The target is ferredoxin–NADP(+) reductase from Pseudomonadota.

Target sequence: MNTLATRNADLPRSTTQTVTAVRRWTDTLLSLRIDRPDGFRFSPGHYVKLGLPAGADDAVWRPYSIVSVEADDELEFLIVLIPGGAFSEALAGIEPGHPVMLSSSIFGFFLEPQLSPGDTLWMLATGTGLGPYVSLLRTPGALDRYRRLILVHSVRLAAELAYRDELEALAVTDTRLRYLPIVTREAGASALSGRIPALIADGTLAQHAQTPLDPATGRVMVCGNPDFTTDMRALLNARDFVPCRRGNAGSMLFEKYW

Starting minibinder: EIVYFDEEDFLRLVNQNPEFFREFKRAAESDPELARRLGRRFKRYIEEQGYDPESFAEHLLAYWQQFKDEEPDDILNYSEARVELLIRALR

Modelled complex:
Amino acid sequence: MNTLATRNADLPRSTTQTVTAVRRWTDTLLSLRIDRPDGFRFSPGHYVKLGLPAGADDAVWRPYSIVSVEADDELEFLIVLIPGGAFSEALAGIEPGHPVMLSSSIFGFFLEPQLSPGDTLWMLATGTGLGPYVSLLRTPGALDRYRRLILVHSVRLAAELAYRDELEALAVTDTRLRYLPIVTREAGASALSGRIPALIADGTLAQHAQTPLDPATGRVMVCGNPDFTTDMRALLNARDFVPCRRGNAGSMLFEKYW
Amino acid sequence: EIVYFDEEDFLRLVNQNPEFFREFKRAAESDPELARRLGRRFKRYIEEQGYDPESFAEHLLAYWQQFKDEEPDDILNYSEARVELLIRALR
């Protein structure tokens, strides 16, 4: 019998894990921790599929970026609940001790090493697009090649600034990090007002970051809703940022979330 | 023990088979039955390498979703209809 049997024939496509913690940021935004299968490996920017029962005998699977780090014994995810969906209904009541299915495959190409060497990393997010950046910032050594780190996180309501206390604390201890939260629907809740593309176009974001957004020195990661990634792609292309291509490093990298 | 299939495995298979992806792209435009046959042959190739065609299809979709708007010259710069046809053939 071949002990090196492949995933194609004999290996499970998924495992059932146990929820170890749930942190609720709002009624529709939570962080979920689950135990981690032995031998499960990943890098910051990878995502997996989580599975939950959805009526009948079927399961529904949804992709989520891994927010925890490789050294952690658990996996962590930042999850927004979409009203009216079967998956969101099952997640709304999730508690420690509950089972959750985890895909055995790791996905994603939103990987910081695909960027060419640069001086400053700009990590731009809307909503749950924050997830990959928390994983990067938590991973020792992952961002050592940069002199400056700019994290910009735009949300509708202040309560949606997941991980805010942790990111503020990190900015105190890592003097390279500038954390720039934006709250768009509560006046006065953040120092910056408006949408990230507009704040780049008028120079306001660079002023608050205290460094220019310049393709010679800047490397940009963009993660969020489709309208955000579309607007940012047009804006950065016009400023001579170069996309990562298969086999070729670039100066900008995109992933869209819903 | 969980078997890991990652983005490096996916990119290696793509880079080792440029002619398949070019042929599939051409066939998907004008000869859907040929495209399906090409896809089924590639599924068998993936299995012969010891990999899961479903895992490959999932990585293909993830790659395409991330890069479809950035890379006009990329070998996987497929229309949505073509990527769907290939994924169905792999499943």
């Amino acid at each position: 019998m071949n002990t090196l049997a492949t995933r194609n024939a004999d290996l499970p496509r998924s495992t059932t894990q146990t929820v170890t913690a749930v942190r609720r940021w709002t009624d529709t935004l939570l962080s979920l921790r689950i135990d981690r299968p032995d031998g499960f490996r990943f890098s910051p920017g990878h995502y997996v599929k989580l599975g939950l029962p959805a009526g009948a005998d079927d399961a529904v699977w949804r992709p989520y970026s891994i927010v925890s780090v490789e050294a952690d014994d658990e996996l962590e995810f930042l999850i927004v609940l979409i009203p009216g969906g079967a998956f969101s209904e099952a997640l709304a009541g999730i508690e420690p001790g509950h089972p959750v299915m985890l895909s055995s495959s790791i996905f994603g190409f939103f990987l910081e090493p695909q960027l060419s060497p640069g001086d400053t990393l700009w990590m731009l997010a809307t909503g749950t697009g924050l997830g990959p950046y928390v994983s990067l910032l938590r991973t020792p050594g992952a961002l050592d090649r940069y002199r400056r780190l700019i994290l910009v996180h735009s949300v509708r309501l202040a309560a949606e600034l997941a991980y805010r206390d942790e990111l503020e604390a990190l900015a105190v201890t890592d003097t390279r990090l500038r954390y720039l939260p934006i709250v768009t629907r509560e006046a006065g809740a953040s120092a910056l007002s408006g949408r990230i593309p507009a704040l780049i176009a008028d120079g306001t974001l660079a002023q608050h970051a205290q460094t220019p957004l310049d393709p010679a020195t800047g490397r940009v990661m963009v993660c969020g809703n489709p309208d955000f990634t579309t607007d940012m792609r047009a804006l950065l292309n016009a400023r001579d940022f170069v996309p990562c291509r298969r086999g070729n490093a670039g100066s900008m990298l995109f992933e869209k979330y819903w | 023990e969980i078997v890991y299939f990652d983005e490096e495995d996916f990119l290696r298979l793509v880079n080792q088979n440029p002619e398949f992806f070019r042929e599939f792209k051409r066939a998907a435009e004008s000869d859907p039955e040929l495209a399906r046959r090409l896809g089924r042959r590639f599924k068998r190739y993936i299995e012969e390498q010891g990999y899961d065609p479903e895992s490959f299809a999932e990585h293909l979709l993830a790659y395409w979703q991330q890069f479809k708007d950035e890379e006009p010259d990329d070998i996987l710069n497929y229309s949505e209809a073509r990527v769907e046809l290939l994924i169905r053939a792999l499943r």

All structures and effects described here are computed predictions, untested in the lab.

## Variant 1: positions 5 and 70

With Phe5Tyr and Glu70Gln, both in binder loops, predicted affinity falls below that of the starting design, our initial reference. One swap adds a hydroxyl and the other removes a charge. Neither design can be placed reliably on the target, so contacts cannot explain the loss.

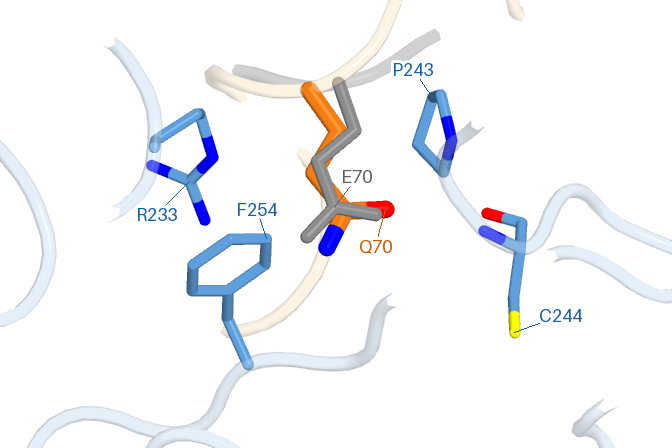
Glu70Gln, with the old side chain gray, the new one orange, and target Arg233, Pro243, Cys244 and Phe254 blue. Each close-up shows one of several predicted models, with close polar atoms joined by dashes; only those that persist from model to model count as bonds in the text.

## Variant 2: positions 63 and 67

Tyr63Ile and Phe67Ile replace rings on the binder's fourth helix with smaller, branched side chains, and the predicted effect is negative. Losing aromatic surface may matter, but the binding geometry remains unresolved.

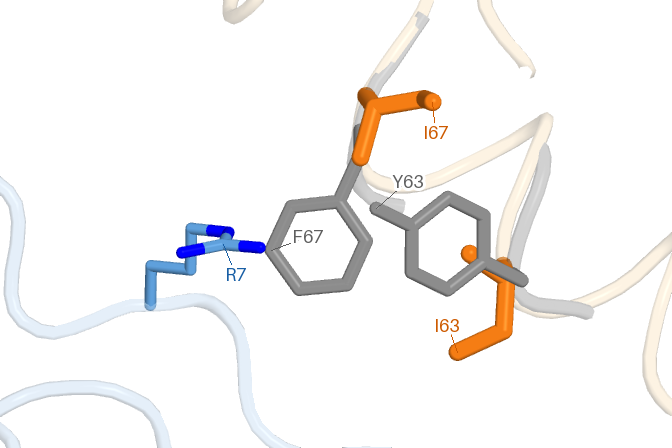
Tyr63Ile and Phe67Ile with target Arg7, the old binder overlaid on the new pose.

## Variant 3: position 74

Asp74Leu makes an acidic binder loop residue hydrophobic, and predicted affinity falls. The position may prefer a charged or polar group, though there is no dependable complex to show why. The start remains the reference.

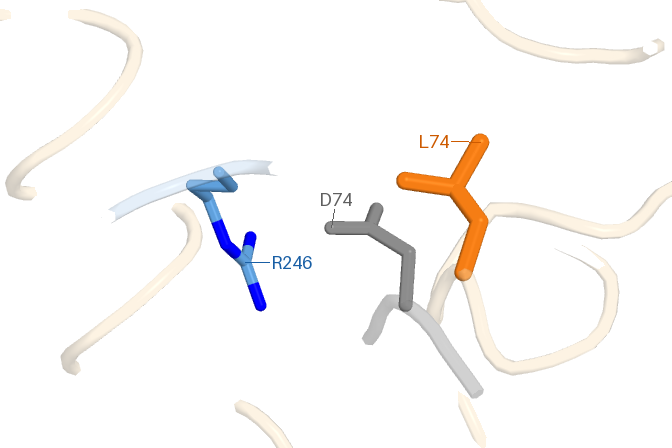
Asp74Leu with target Arg246.

## Variant 4: positions 7 and 67

This variant pairs Glu7Ser in the binder's first helix with Phe67Tyr in its fourth. Predicted affinity rises sharply, making it the new reference.

A well-defined interface now appears. Ser7 forms a backbone-to-backbone hydrogen bond with target Ile106, bonds to the backbone of Gly108, and nestles against Phe107 and Phe109. A small polar residue plausibly lets the chains approach more closely than glutamate would. Tyr67 only grazes target Phe109 and Phe254, but the swaps arrive together, so neither earns sole credit.

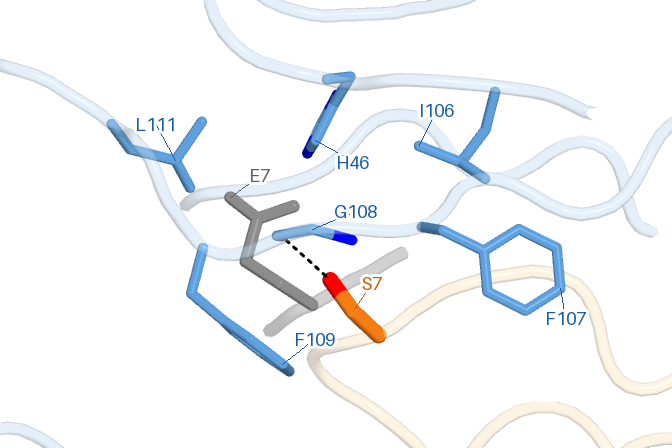
Glu7Ser with target His46, Ile106, Phe107, Gly108, Phe109 and Leu111.

## Variant 5: positions 58 and 59

The predicted effect of Glu58Tyr and His59Trp, neighbors on the binder's fourth helix, is strongly negative. In the reference, Glu58 forms a salt bridge with target Arg13, His59 hydrogen-bonds to target Ser105, and both lean on target Phe107. The variant has no reliable placement, perhaps because larger rings crowd this patch or sacrifice its polar pairings.

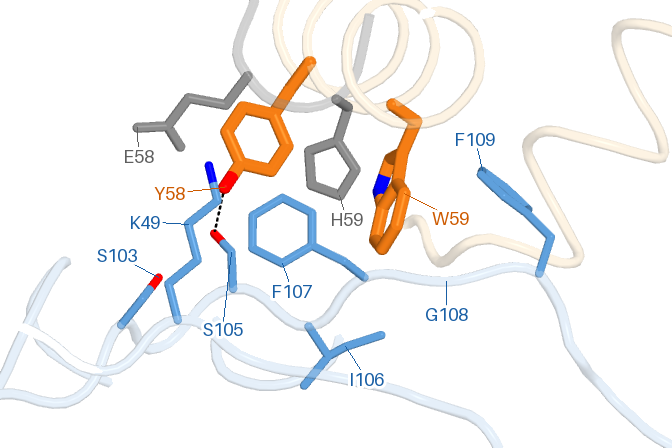
Glu58Tyr and His59Trp with target residues including Ser105, Ile106 and Phe107.

## Variant 6: positions 54 and 71

Predicted affinity falls with Glu54Asp in the binder's fourth helix and Glu71Arg in the following loop. Either acid at position 54 just brushes target Arg13. Position 71 trades a salt bridge with target Arg245 for a hydrogen bond to the backbone of Cys244. Placing a positive charge near that arginine may outweigh gains elsewhere, including a salt bridge from binder Glu8 to target Arg7.

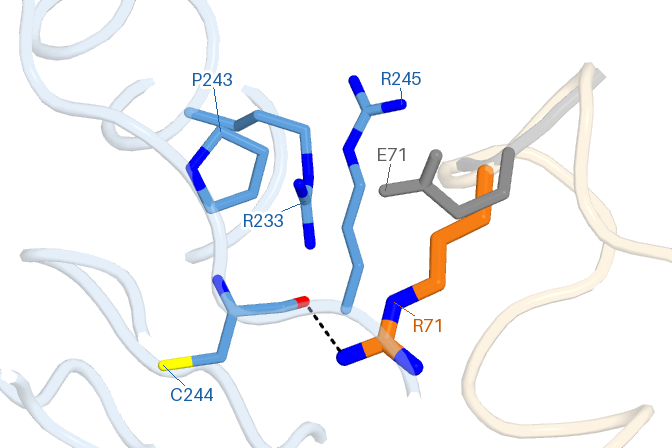
Glu71Arg with target Arg233, Pro243, Cys244 and Arg245.

## Variant 7: positions 58 and 59

Glu58Trp and His59Trp put adjacent tryptophans on the binder's fourth helix. Predicted affinity falls steeply. The reference's contacts with target Arg13, Ser105 and Phe107 give way to an uncertain arrangement. Both this and variant 5 remove Glu58 and introduce Trp59, so lost charge and added bulk cannot be separated.

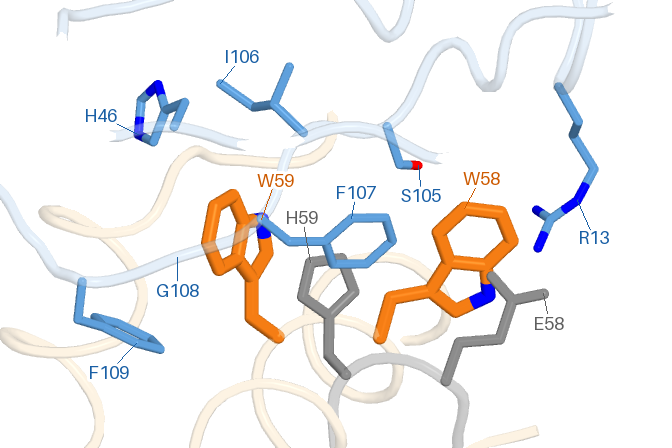
Glu58Trp and His59Trp with target residues including Arg13, Ser105 and Phe107.

## Variant 8: positions 8 and 91

For Glu8Gln in the binder's first helix and Arg91Met at its C-terminus, the predicted effect is positive, and both join the reference.

Glu8 has no consistent partner, whereas neutral Gln8 rests against target Leu111, a hydrophobic neighbor that may tolerate an amide better than a charge. Position 91 makes no lasting contact in either form, though it could contribute indirectly. The binder also shifts, bringing its Tyr4 against target Gly39, Phe40 and Ser104. It gives up the Glu58 salt bridge to target Arg13 and hydrogen bonds from Phe5 and His59 to target Ser105.

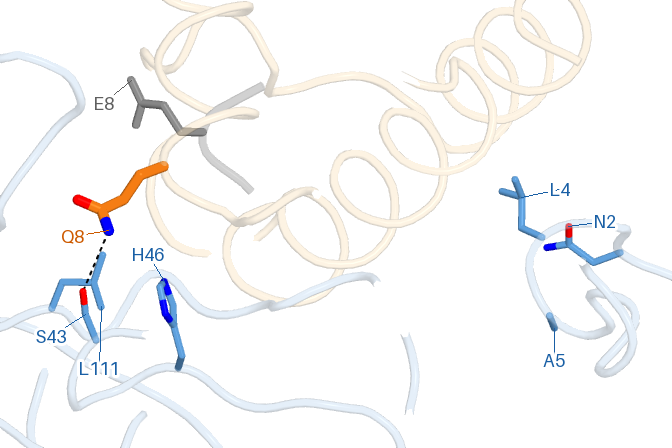
Glu8Gln with target residues including Ser43, His46 and Leu111.

## Variant 9: positions 10 and 63

Phe10Ser and Tyr63His, on the binder's first and fourth helices, have a large negative predicted effect. Both original rings press against target Phe109, and Tyr63 also hydrogen-bonds to target Arg246. With smaller, polar replacements, the binder no longer docks convincingly, suggesting that hydrophobic cover for Phe109 matters.

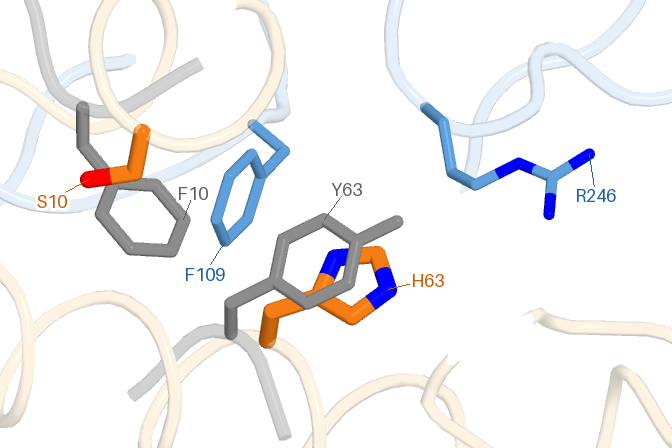
Phe10Ser and Tyr63His with target Phe109 and Arg246.

## Variant 10: positions 7 and 87

When Ser7His in the binder's first helix accompanies Ile87Leu in its fifth, predicted affinity falls a long way. His7 keeps serine's hydrogen bond to target His46 and touches Phe109 and Leu111, but loses the bonds to the Ile106 and Gly108 backbone. The binder moves, and its Phe5 also loses a backbone bond to Ile106. Neither residue at position 87 engages the target consistently, so excess bulk at position 7 is the likelier, though unproven, cause.

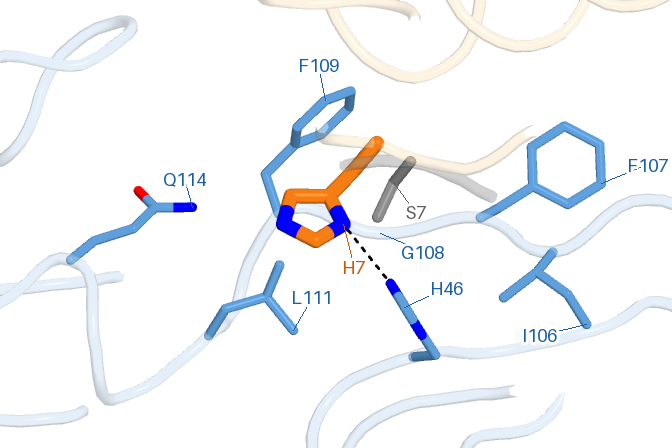
Ser7His with target residues including His46, Ile106, Gly108 and Phe109.

## Variant 11: positions 10 and 70

Phe10Asn changes the binder's first helix, while Glu70Asp shortens a loop side chain. The predicted effect is strongly negative. In the reference, Phe10 meets target Phe109 and Glu70 forms a salt bridge with target Arg233; the variant has no trustworthy binding geometry. As in variant 9, losing the Phe10 ring is a plausible cause, but aspartate's shorter reach could also hurt.

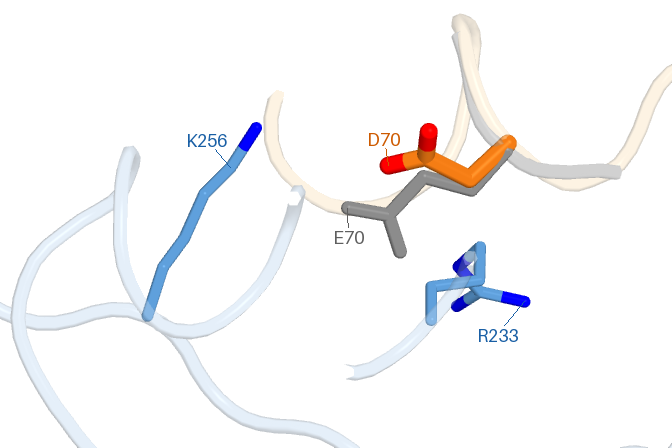
Glu70Asp with target Arg233 and Lys256, the variant overlaid on the earlier design's pose.

## Variant 12: position 6

Asp6Thr sits in the loop just before the binder's first helix. Predicted affinity rises, and this variant becomes the reference.

Asp6 touches target His46 and Ile106, while Thr6 keeps only Ile106, whose hydrocarbon side chain may suit threonine's methyl group. The binder resettles, with its Ile2 reaching target Ser14 and Ser104 and its Gln8 hydrogen-bonding to target His46. The benefit belongs to this single swap, but may work partly through those neighbors.

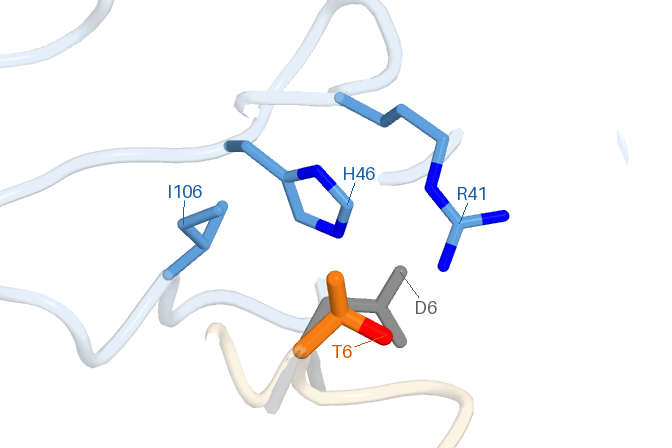
Asp6Thr with target Arg41, His46 and Ile106.

## Variant 13: positions 1 and 71

Together, the binder loop swaps Glu1Ala and Glu71Phe have a negative predicted effect. Ala1 loses a faint contact with target Pro12, while Phe71 retains contact with target Arg245 and adds Pro243. The binder shifts toward target Leu11 and Asn8, losing Ile2's contacts with target Ser14 and Ser104 and Phe5's backbone bond to Ser104. Alongside variant 6, this suggests that an acid suits position 71, although neither variant isolates it.

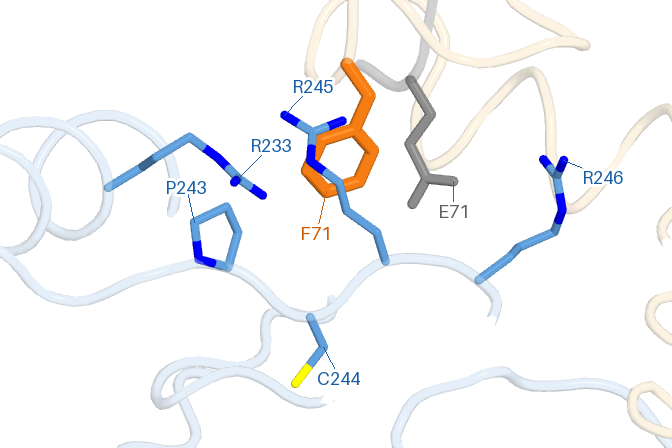
Glu71Phe with target residues including Pro243 and Arg245.

## Variant 14: position 63

Tyr63Trp, on the binder's fourth helix, leaves predicted affinity essentially unchanged, so the reference keeps tyrosine. Tyr63 lies against target Phe109 and Arg246, and Trp63 against Phe109 alone. Either large ring appears to cover that phenylalanine adequately.

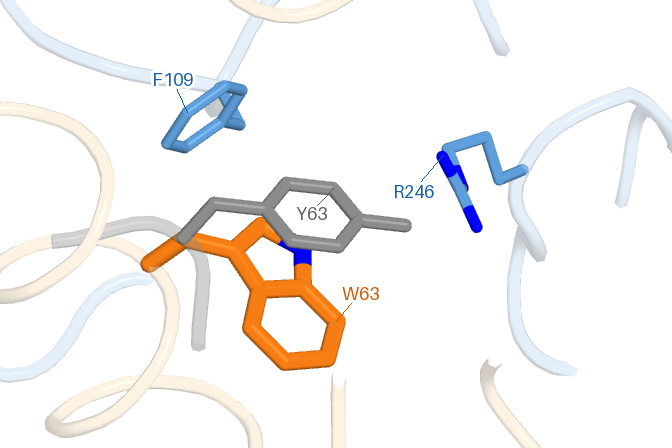
Tyr63Trp with target Phe109 and Arg246.

## What the predictions favor

Variant 12 is the best overall, with predicted affinity far above the start. It carries Asp6Thr, Glu7Ser, Glu8Gln, Phe67Tyr and Arg91Met.

Final sequence: EIVYFTSQDFLRLVNQNPEFFREFKRAAESDPELARRLGRRFKRYIEEQGYDPESFAEHLLAYWQQYKDEEPDDILNYSEARVELLIRALM

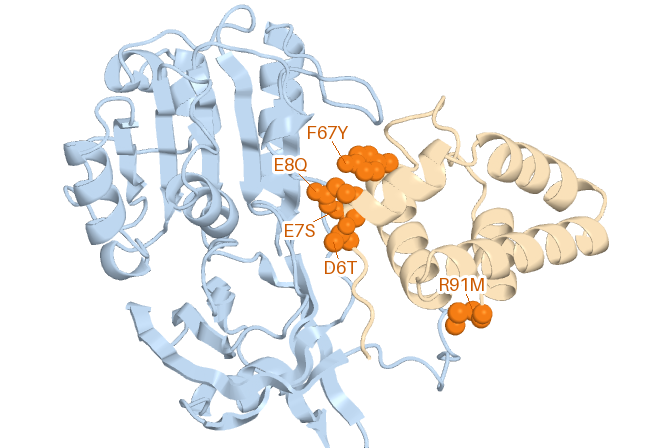
The final complex, with the target pale blue, the binder pale orange, and side chains that differ from the start as orange spheres.

The predictions favor a binder that lies close along target Ser104 to Phe109, held by backbone hydrogen bonds from binder Phe5 and Ser7, with Ile2 and Tyr4 packing nearby. Position 7 appears to need a small polar side chain, flanked by neutral threonine and glutamine. Binder positions 10 and 63 suit large aromatic rings against target Phe109.

Around that core, the modelled interface pairs acids with arginines: binder Glu54 and Glu58 with target Arg13, Glu70 with Arg233, Glu71 near Arg245, and Asp74 with Arg246. Although most evidence comes from paired swaps, the predictions argue against bulk at binder position 7, large aromatics at 58 and 59 together, small polar residues at 10, and removing the loop acids at 70, 71 and 74.